Editing a minibinder against a CBU_0592 family membrane protein

The target is a CBU_0592 family membrane protein from Pseudomonadota.

Target sequence: MDTFYGIERSTILDFAGLTGVVFYIGSYAGLQTGLLKGNGYAYTIFNLLAAGLVLLSLTNDFNLSSAIIQATWIGISIIGLTRVGYLNAVTRLNAEEAYLIKEKLPGMPKPMARKFFNAGVWLDAEIGTTVASEGSPVGALYFLSDGETSVTIGDEHIGTSKPATFIGEMTCFDAAPATATVTVSKPARFFRIGTESLNMLCRKDSDLKMLLENSLAADTRLKLVEANAQITGKTQAH

Starting binder sequence: SELEEELKELKEKLEKLEEKAYDIAVEVFRIQLFNPPDENDEIPLPIQKLMIESAMTQLEIRAVKRKIRKVKKEIEEEEQ

Backbone model:
């Protein structure tokens, strides 16, 4: 008997299978439009639902090859979700790392942040230490966590950098020459990540690359706004 | 008879669809074997397309199996 309380089981299973196809096509469209990431949480959930619905549709008209592929896909999806959930639950960031993420990389997942911080080092620098020399490669990205730096172009003092500022953000990916000399003016705490390590991380993880590039662009915008305000302030002072 | 010829054609179509489902499964498994999941790797678009084809093939198989049962029932009724 293929009926259940006036609803034909075959019709329900046809809807389940069709819905599964819609989820698979929707996942494909999401990948093509950039709305979904192929290793992302949402994409994995959509494919888990799709595989489950298609597998459900097999219960009446079993096909071994189709059942194996759907069950395998469900298994891989569950392993992937469990791994991501586990890593998010057990990954720890210390206070300095959390400060950098809060200030510059909000929304970065903890496992991704752990990889980022593992690729660099935390440093203390005394007054007079040169972080970047104008015209010389910086070779790294620095985050000023505490202290102060002085920025000089030629012999002219341009300003100071305060905590929660990147240094070398315009040149960190290609080791291009620094546009200014940056010298520690108060005992400072930095996070440093070298150009090679930075490029390797970005090649391996396009989501990390996008988050980092967005943060560096936002930092550049803030520095331009502050520079414009200083220029405007000088003009208005007269 | 006309019904028996239709049944034969439907069974041949079912066999081809099941063969297609098997070939898709082998191809997905082969790709996954040589490209195991990694946290930094995205699932290749070819696998997603194969999963769509697998799901659609399963819907076709269901439709053909229903038709085969219907034709078999009609043949039984004709033999009355």
């Amino acid at each position: 008997m293929d009926t259940f309380y006036g609803i034909e089981r075959s019709t329900i299973l046809d809807f389940a299978g069709l819905t599964g196809v819609v989820f698979y096509i929707g996942s494909y469209a999401g990948l093509q439009t950039g709305l979904l990431k192929g290793n992302g949480y949402a994409y994995t959930i959509f494919n888990l639902l799709a595989a489950g619905l298609v597998l459900l549709s097999l219960t009446n008209d079993f096909n071994l090859s189709s059942a194996i592929i759907q069950a395998t896909w469900i298994g891989i999806s569950i392993i992937g979700l469990t791994r991501v959930g586990y890593l998010n639950a057990v990954t720890r960031l210390n206070a300095e790392e959390a400060y950098l993420i809060k200030e510059k990389l909000p929304g970065m997942p903890k496992p991704m942040a752990r990889k980022f911080f593992n690729a660099g080092v935390w440093l203390d620098a005394e007054i007079g230490t040169t972080v970047a020399s104008e015209g010389s490669p910086v070779g790294a990205l620095y985050f000023l966590s505490d202290g102060e730096t002085s920025v000089t172009i030629g012999d002219e003092h341009i300003g100071t950098s305060k905590p929660a500022t990147f240094i070398g953000e315009m040149t960190c990916f290609d080791a291009a020459p620094a546009t200014a000399t940056v010298t520690v003016s108060k005992p400072a705490r930095f996070f440093r990540i070298g150009t090679e390590s930075l490029n390797m991380l970005c090649r391996k993880d396009s989501d990390l690359k996008m988050l980092l590039e967005n943060s560096l662009a936002a930092d550049t915008r803030l520095k331009l706004v502050e520079a414009n305000a200083q220029i405007t302030g000088k003009t208005q002072a007269h | 008879s006309e019904l028996e010829e239709e049944l034969k054609e439907l069974k041949e179509k079912l066999e081809k669809l099941e063969e297609k489902a098997y070939d898709i499964a082998v191809e997905v498994f082969r790709i996954q074997l040589f490209n195991p999941p990694d946290e930094n790797d995205e699932i290749p678009l070819p696998i997603q397309k194969l999963m769509i084809e697998s799901a659609m093939t399963q819907l076709e198989i269901r439709a053909v199996k229903r038709k085969i049962r219907k034709v078999k029932k009609e043949i039984e009724e004709e033999e009355q």

All structures and outcomes here are computational predictions about the interface, not measurements.

Trial 1. The binder edits are Q48->N and R69->L, both in helix 2. Q48 hydrogen-bonds to target Y43, N47 and the backbone of Y24, while R69 forms a salt bridge with target D61. Relative to the starting binder, the pair is predicted to disfavor complex formation, so the start remains the working design. No reliable bound arrangement emerges. The shorter asparagine may fall short of its partners, and leucine cannot form a salt bridge; either could be responsible.

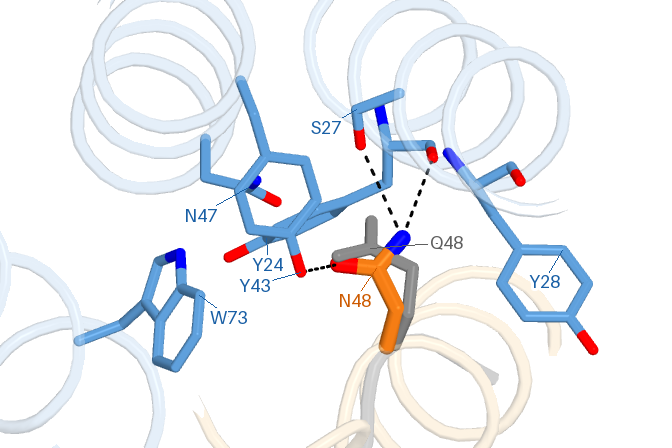
Q48->N among target Y24, S27, Y28, Y43, N47 and W73, with the old side chain gray, the new one orange and target residues blue. The close-ups each come from a single predicted structure, whose polar contacts are dashed; a bond that most other predictions lack is treated as absent in the text.

Trial 2. The edits are V28->T and L45->E. Binder V28, in helix 1, rests against target I69, and L45, in helix 2, against target Y28 and L31. The predicted outcome is a loss of affinity, and both are dropped. The binder cannot be placed with confidence. Each edit brings polar atoms to a hydrophobic contact, where shedding water is probably costly.

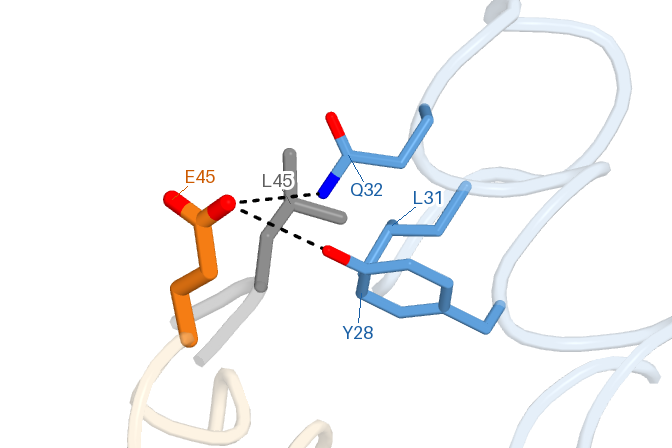
L45->E beside target Y28, L31 and Q32.

Trial 3. K13->E alters a helix 1 residue with no steady target partner, and Q48->E alters the glutamine bonded to target Y24, Y43 and N47. With these edits, the complex is expected to hold as before, and neither is kept. E48 retains only the hydrogen bond to target Y43 but packs against S27, Y28, L31 and Y43. Glutamate matches glutamine in length, which suggests that reach matters more here than a full set of hydrogen bonds.

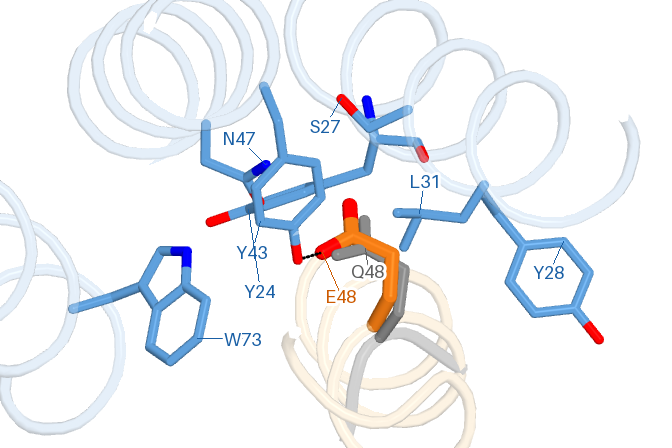
Q48->E among target Y24, S27, Y28, L31, Y43, N47 and W73.

Trial 4. The edits are L45->I and A55->L, both in helix 2. L45 touches target Y28 and L31, and A55 touches target Y24 and V54. Compared with the working design, they appear in the model to hinder binding, and are discarded. The new contacts are uncertain. Leucine may crowd the space alanine occupies, or isoleucine, which branches near the backbone, may fit poorly.

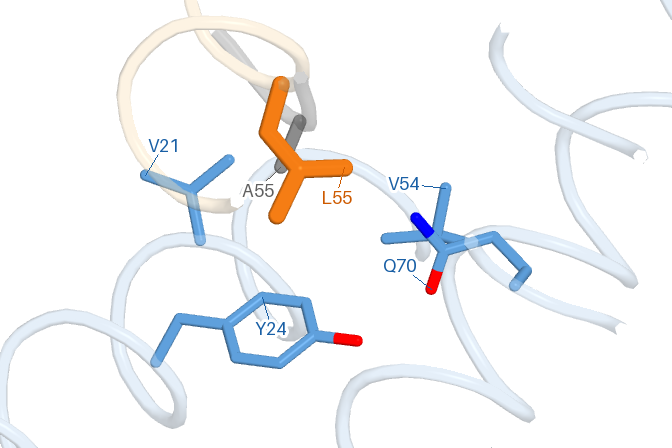
A55->L near target V21, Y24, V54 and Q70.

Trial 5. K65->Q replaces a helix 2 lysine that lies against target D61 and hydrogen-bonds to the backbone of target F62. The prediction is lower affinity, so lysine stays. There is no dependable structure to inspect, but this single edit isolates the position. A long, positive side chain probably suits the acidic target loop better than a shorter, neutral amide.

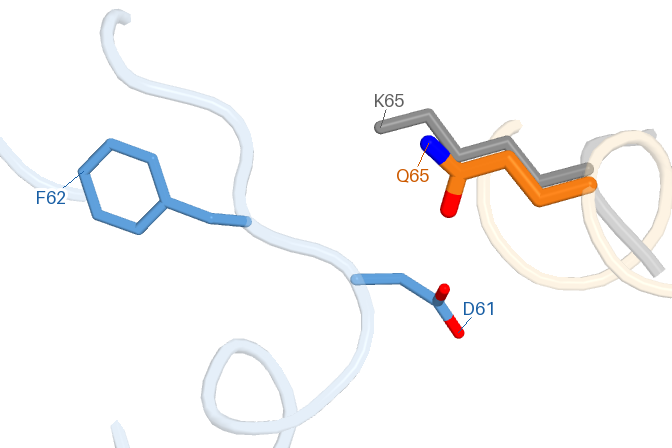
K65->Q beside target D61 and F62.

Trial 6. P44->L replaces a proline near the start of helix 2 that makes no consistent target contact. Owing to this edit, the modelled complex strengthens greatly, and L44 enters the working design. The leucine packs against target G38 and Y43, while binder Q48 gains contact with target S27 and binder N40 leaves target K204. Leucine likely covers unused surface, helped by the close approach a glycine allows. Removing proline may also let the local backbone settle differently.

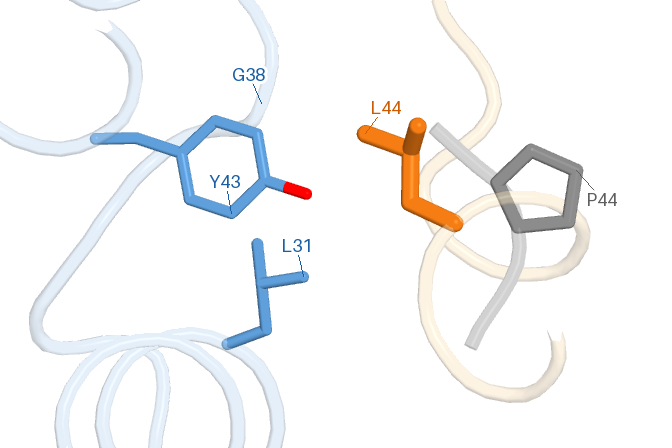
P44->L near target L31, G38 and Y43.

Trial 7. The edits are L45->G and A55->L. Binder L45 now meets target Y28, L31 and Q32, and A55 meets target V21, Y24 and V54. Against the working design, the pair is predicted to disfavor binding strongly and is dropped. No trustworthy pose results. Glycine removes a packing side chain and tends to loosen helices, possibly compounding crowding at position 55.

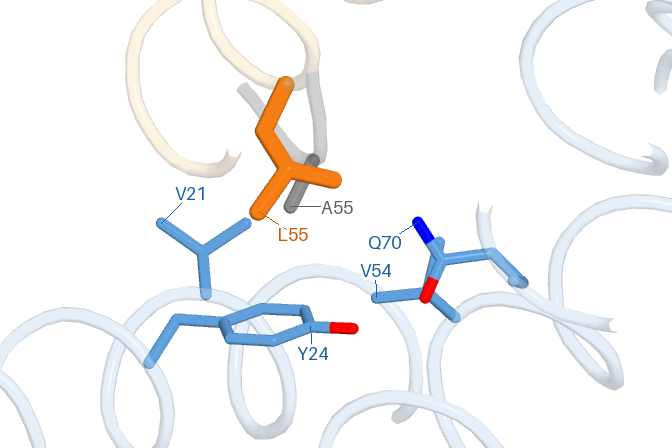
A55->L among target V21, Y24, V54 and Q70.

Trial 8. E18->K and F29->I both fall in helix 1. E18 grazes target N63, and F29 lies against target I68 and T72. The computed result is reduced affinity, and neither is kept. K18 still only brushes N63, while I29 has no steady partner. The change of shape or the reversed charge could contribute; the contacts do not settle the cause.

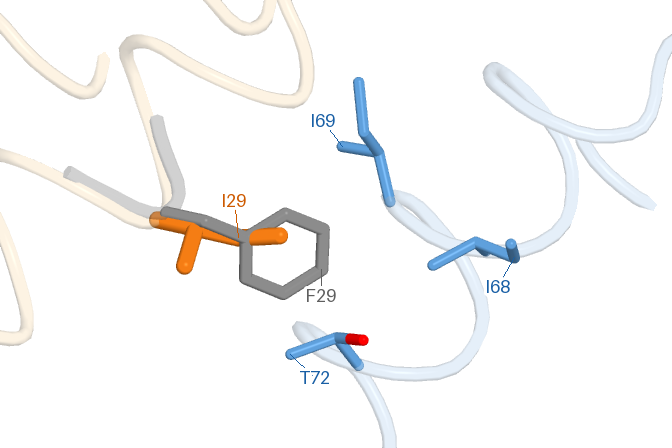
F29->I near target I68, I69 and T72.

Trial 9. E39->D shortens a binder loop residue that currently lacks a stable contact, and R66->K changes a helix 2 arginine paired with target D14. After these edits, predicted binding stays about the same, and the working design stands. D39 just reaches target N39, while K66 keeps the salt bridge and hydrogen-bonds to target S10. Either positive side chain seems adequate opposite D14.

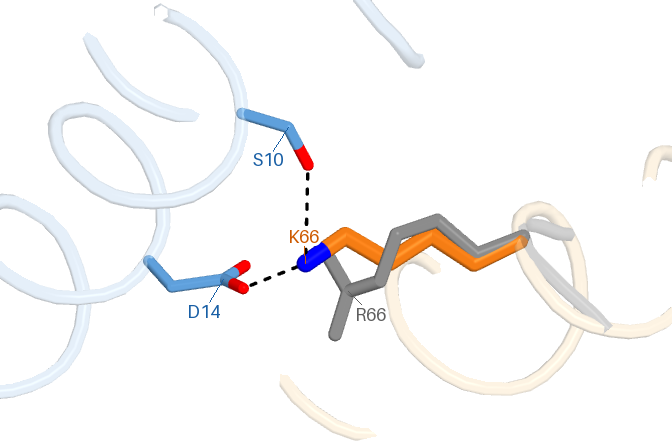
R66->K beside target S10 and D14.

Trial 10. The edits are A55->G and R66->E. A55 sits against target V21, Y24 and V54, and R66 pairs with target D14. Relative to the working design, complex formation is computed to be less favorable, so both are set aside. G55 only skims target V21, and E66 makes no lasting contact. Replacing a salt bridge with two like charges is a plausible cause, though the glycine's share is not isolated.

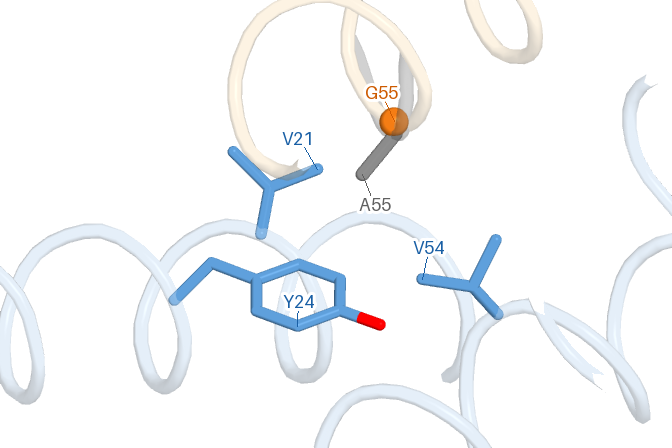
A55->G near target V21, Y24 and V54.

Trial 11. The edits are Y22->M and L45->F. Y22, in helix 1, lightly touches target S65, and L45 contacts target Y28, L31 and Q32. The expected outcome is weaker affinity, and the pair is dropped. M22 packs against S65 and F45 keeps leucine's partners, but binder F29 loses target T72 and binder I61 loses target N63. The bulkier ring might shift the binder, although the methionine could also be involved.

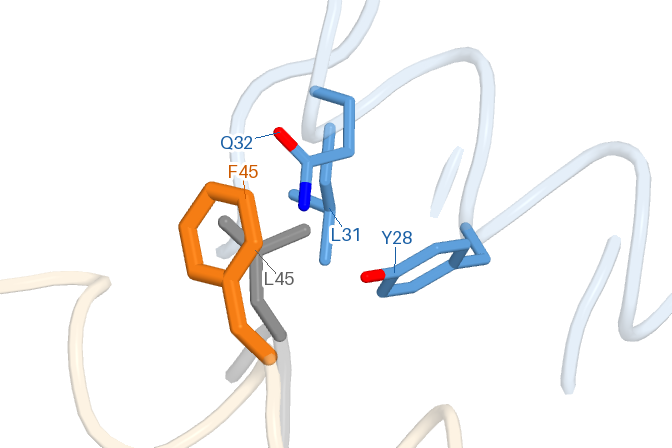
L45->F beside target Y28, L31 and Q32.

Trial 12. I24->V and F29->M alter helix 1, where I24 grazes target I69 and F29 rests on target I68 and T72. With both in place, the modelled complex is about as stable as before, and neither is adopted. V24 loses its contact, M29 only brushes I68 and T72, and binder R66 gains a hydrogen bond to target S10. Close packing at these two positions appears dispensable.

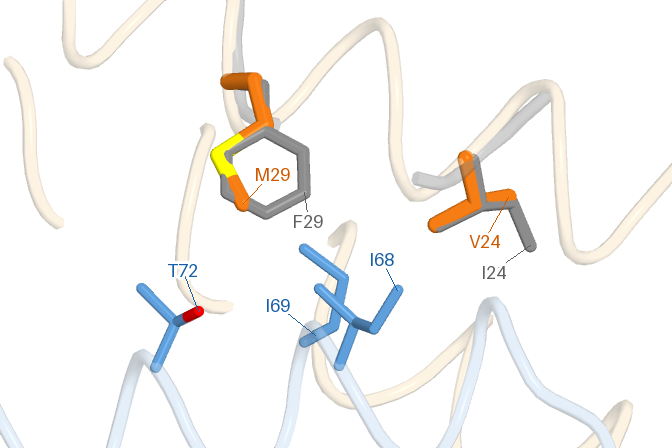
F29->M and I24->V near target I68, I69 and T72.

Trial 13. K13->E alone reverses the charge of a helix 1 residue lying away from the target. Compared with the working design, it is predicted to leave complex formation unaffected, and is not kept. E13 also finds no partner. Binder V28 gains target I69 while F29 loses target I68 and T72, again suggesting that those phenylalanine contacts are not essential.

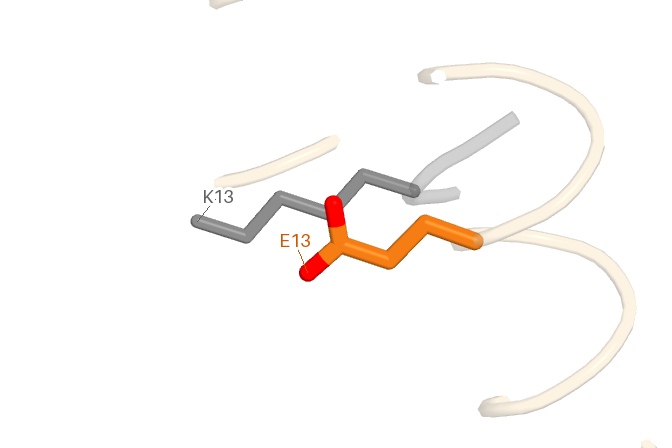
K13->E, with no target residue close enough to be drawn.

Trial 14. The edits are L45->F and Q48->A. L45 touches target Y28, L31 and Q32; Q48 packs against target S27, Y28 and Y43 and hydrogen-bonds to Y43, N47 and the Y24 backbone. The predicted outcome is a large loss of affinity, and both are discarded. The binder's placement becomes unreliable. Alanine offers neither glutamine's reach nor its polar tip, a likely cost, but phenylalanine may add to it.

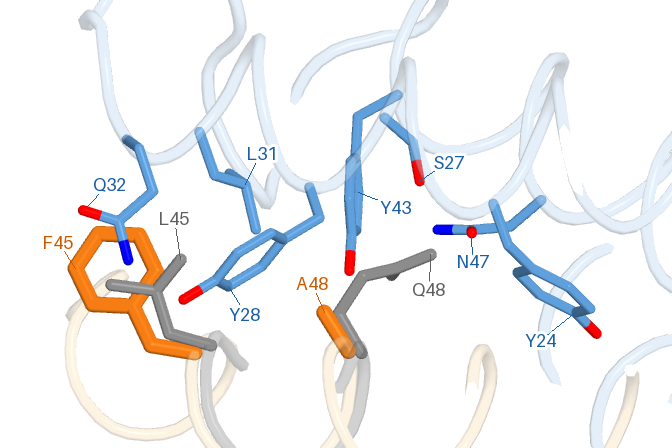
Q48->A and L45->F among target Y24, S27, Y28, L31, Q32, Y43 and N47.

Trial 15. P37->L changes a loop proline with no steady contact, and S54->A changes a helix 2 serine hydrogen-bonded to target Q70. Through these edits, the complex is expected to strengthen, and both join the working design. L37 grazes target I79 and A54 packs against target I69. Binder I24 also settles onto I69, and binder Q58 onto target V54. Alanine's helix preference and nonpolar surface may help, as may the altered loop, so neither edit can take sole credit.

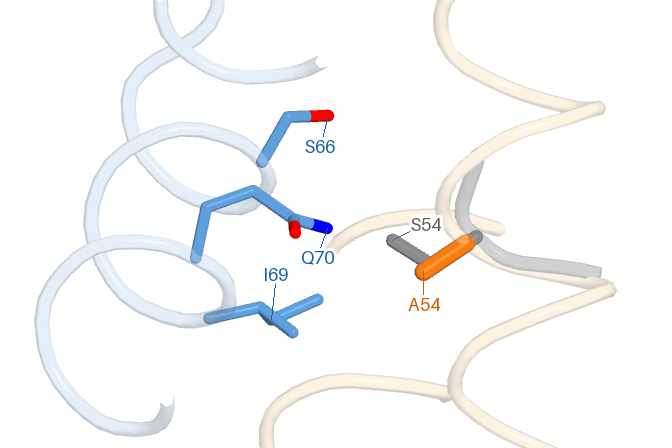
S54->A near target S66, I69 and Q70.

Trial 16. The edits are E39->D and A54->S. Binder E39 now touches target N39 and forms a salt bridge with target R83, while A54 meets target I69. Relative to the working design, computed binding is essentially unchanged, and neither is kept. D39 retains N39 but loses the bridge, S54 only skims target S66, I69 and Q70, and the packing just gained by binder I24 and Q58 disappears. This tolerance cautions against crediting alanine alone for the previous gain.

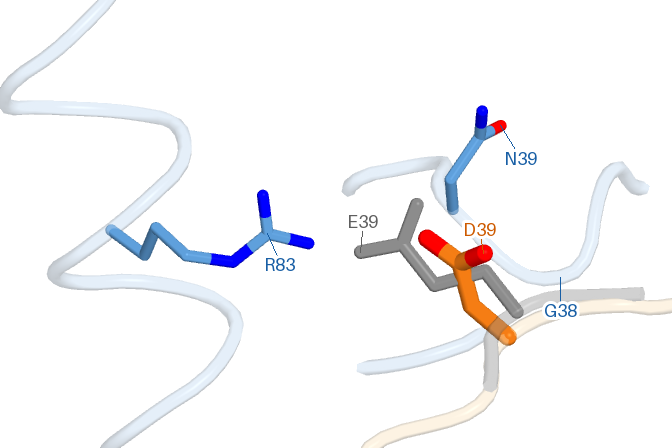
E39->D near target G38, N39 and R83.

Trial 17. The edits are E39->T and A55->G. E39 contacts target N39 and R83, and A55 contacts target V21, Y24 and V54. The predicted outcome is a gain of affinity, and both are carried forward. T39 gives up the salt bridge and packs against target G38 and N39, while G55 lightly touches target V21 and V54. Compact, neutral threonine may fit this target loop better, though its effect is not isolated. Glycine's acceptance here points toward R66->E as the liability in trial 10.

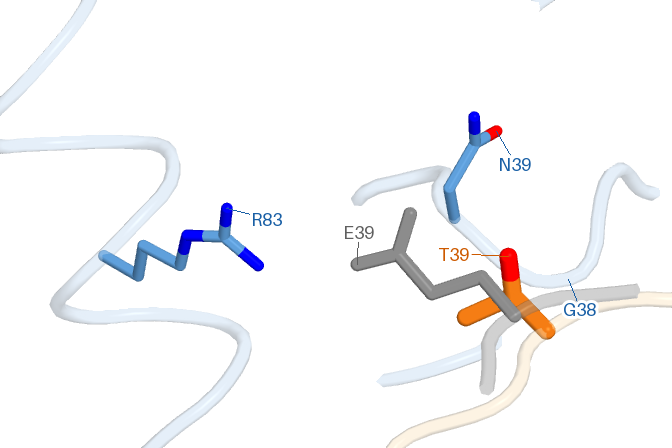
E39->T near target G38, N39 and R83.

Trial 18. V28->I enlarges a helix 1 valine that now has no consistent target contact. With this edit, the modelled complex holds about as firmly as before, so valine stays. I28 reaches target I69, but binder I24, A25, M51 and A54 already contact that residue, so further packing may be redundant.

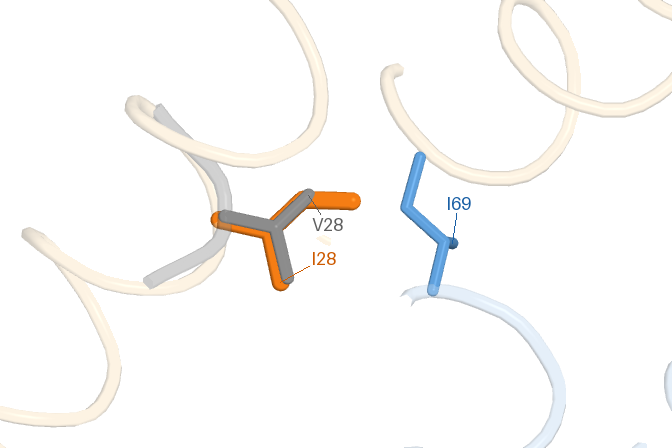
V28->I beside target I69.

The best design overall comes from trial 17. It carries P37->L, E39->T, P44->L, S54->A and A55->G, and is predicted to bind far better than the start.

Final binder sequence: SELEEELKELKEKLEKLEEKAYDIAVEVFRIQLFNPLDTNDEILLPIQKLMIEAGMTQLEIRAVKRKIRKVKKEIEEEEQ

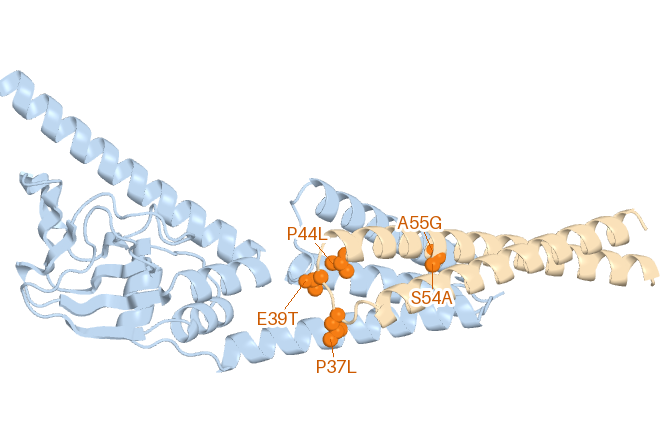
The whole final complex, with the target pale blue, the binder pale orange and side chains that differ from the start as orange spheres.

The predictions favor a binder whose helix 2 carries most of the interface, matching a hydrophobic stretch of the target at one end and an acidic patch at the other. Leucine at binder position 44, against target G38 and Y43, is the one gain traced to a single edit. Leucine is also favored at 45, although its replacements all come with a second edit. Position 48 appears to need the reach of glutamine or glutamate to hydrogen-bond with target Y43. Binder I47, M51, I52, M56 and L59 supply further hydrophobic packing but are untested.

Opposite target D14 and D61, the predictions favor positive side chains: lysine at binder position 65 and arginine or lysine at 66, alongside the salt bridges from R62 and R69. Small residues suit the middle of the helix, with alanine or serine at 54 and alanine or glycine at 55. In the binder loop, L37 and T39 each belong to a favorable pair, while no helix 1 edit yields a predicted gain.

The changes to avoid, mostly inferred from paired edits, are shortening binder residue 48, replacing L45, adding bulk at 55, and removing positive charge from the end of helix 2 that faces the target's aspartates.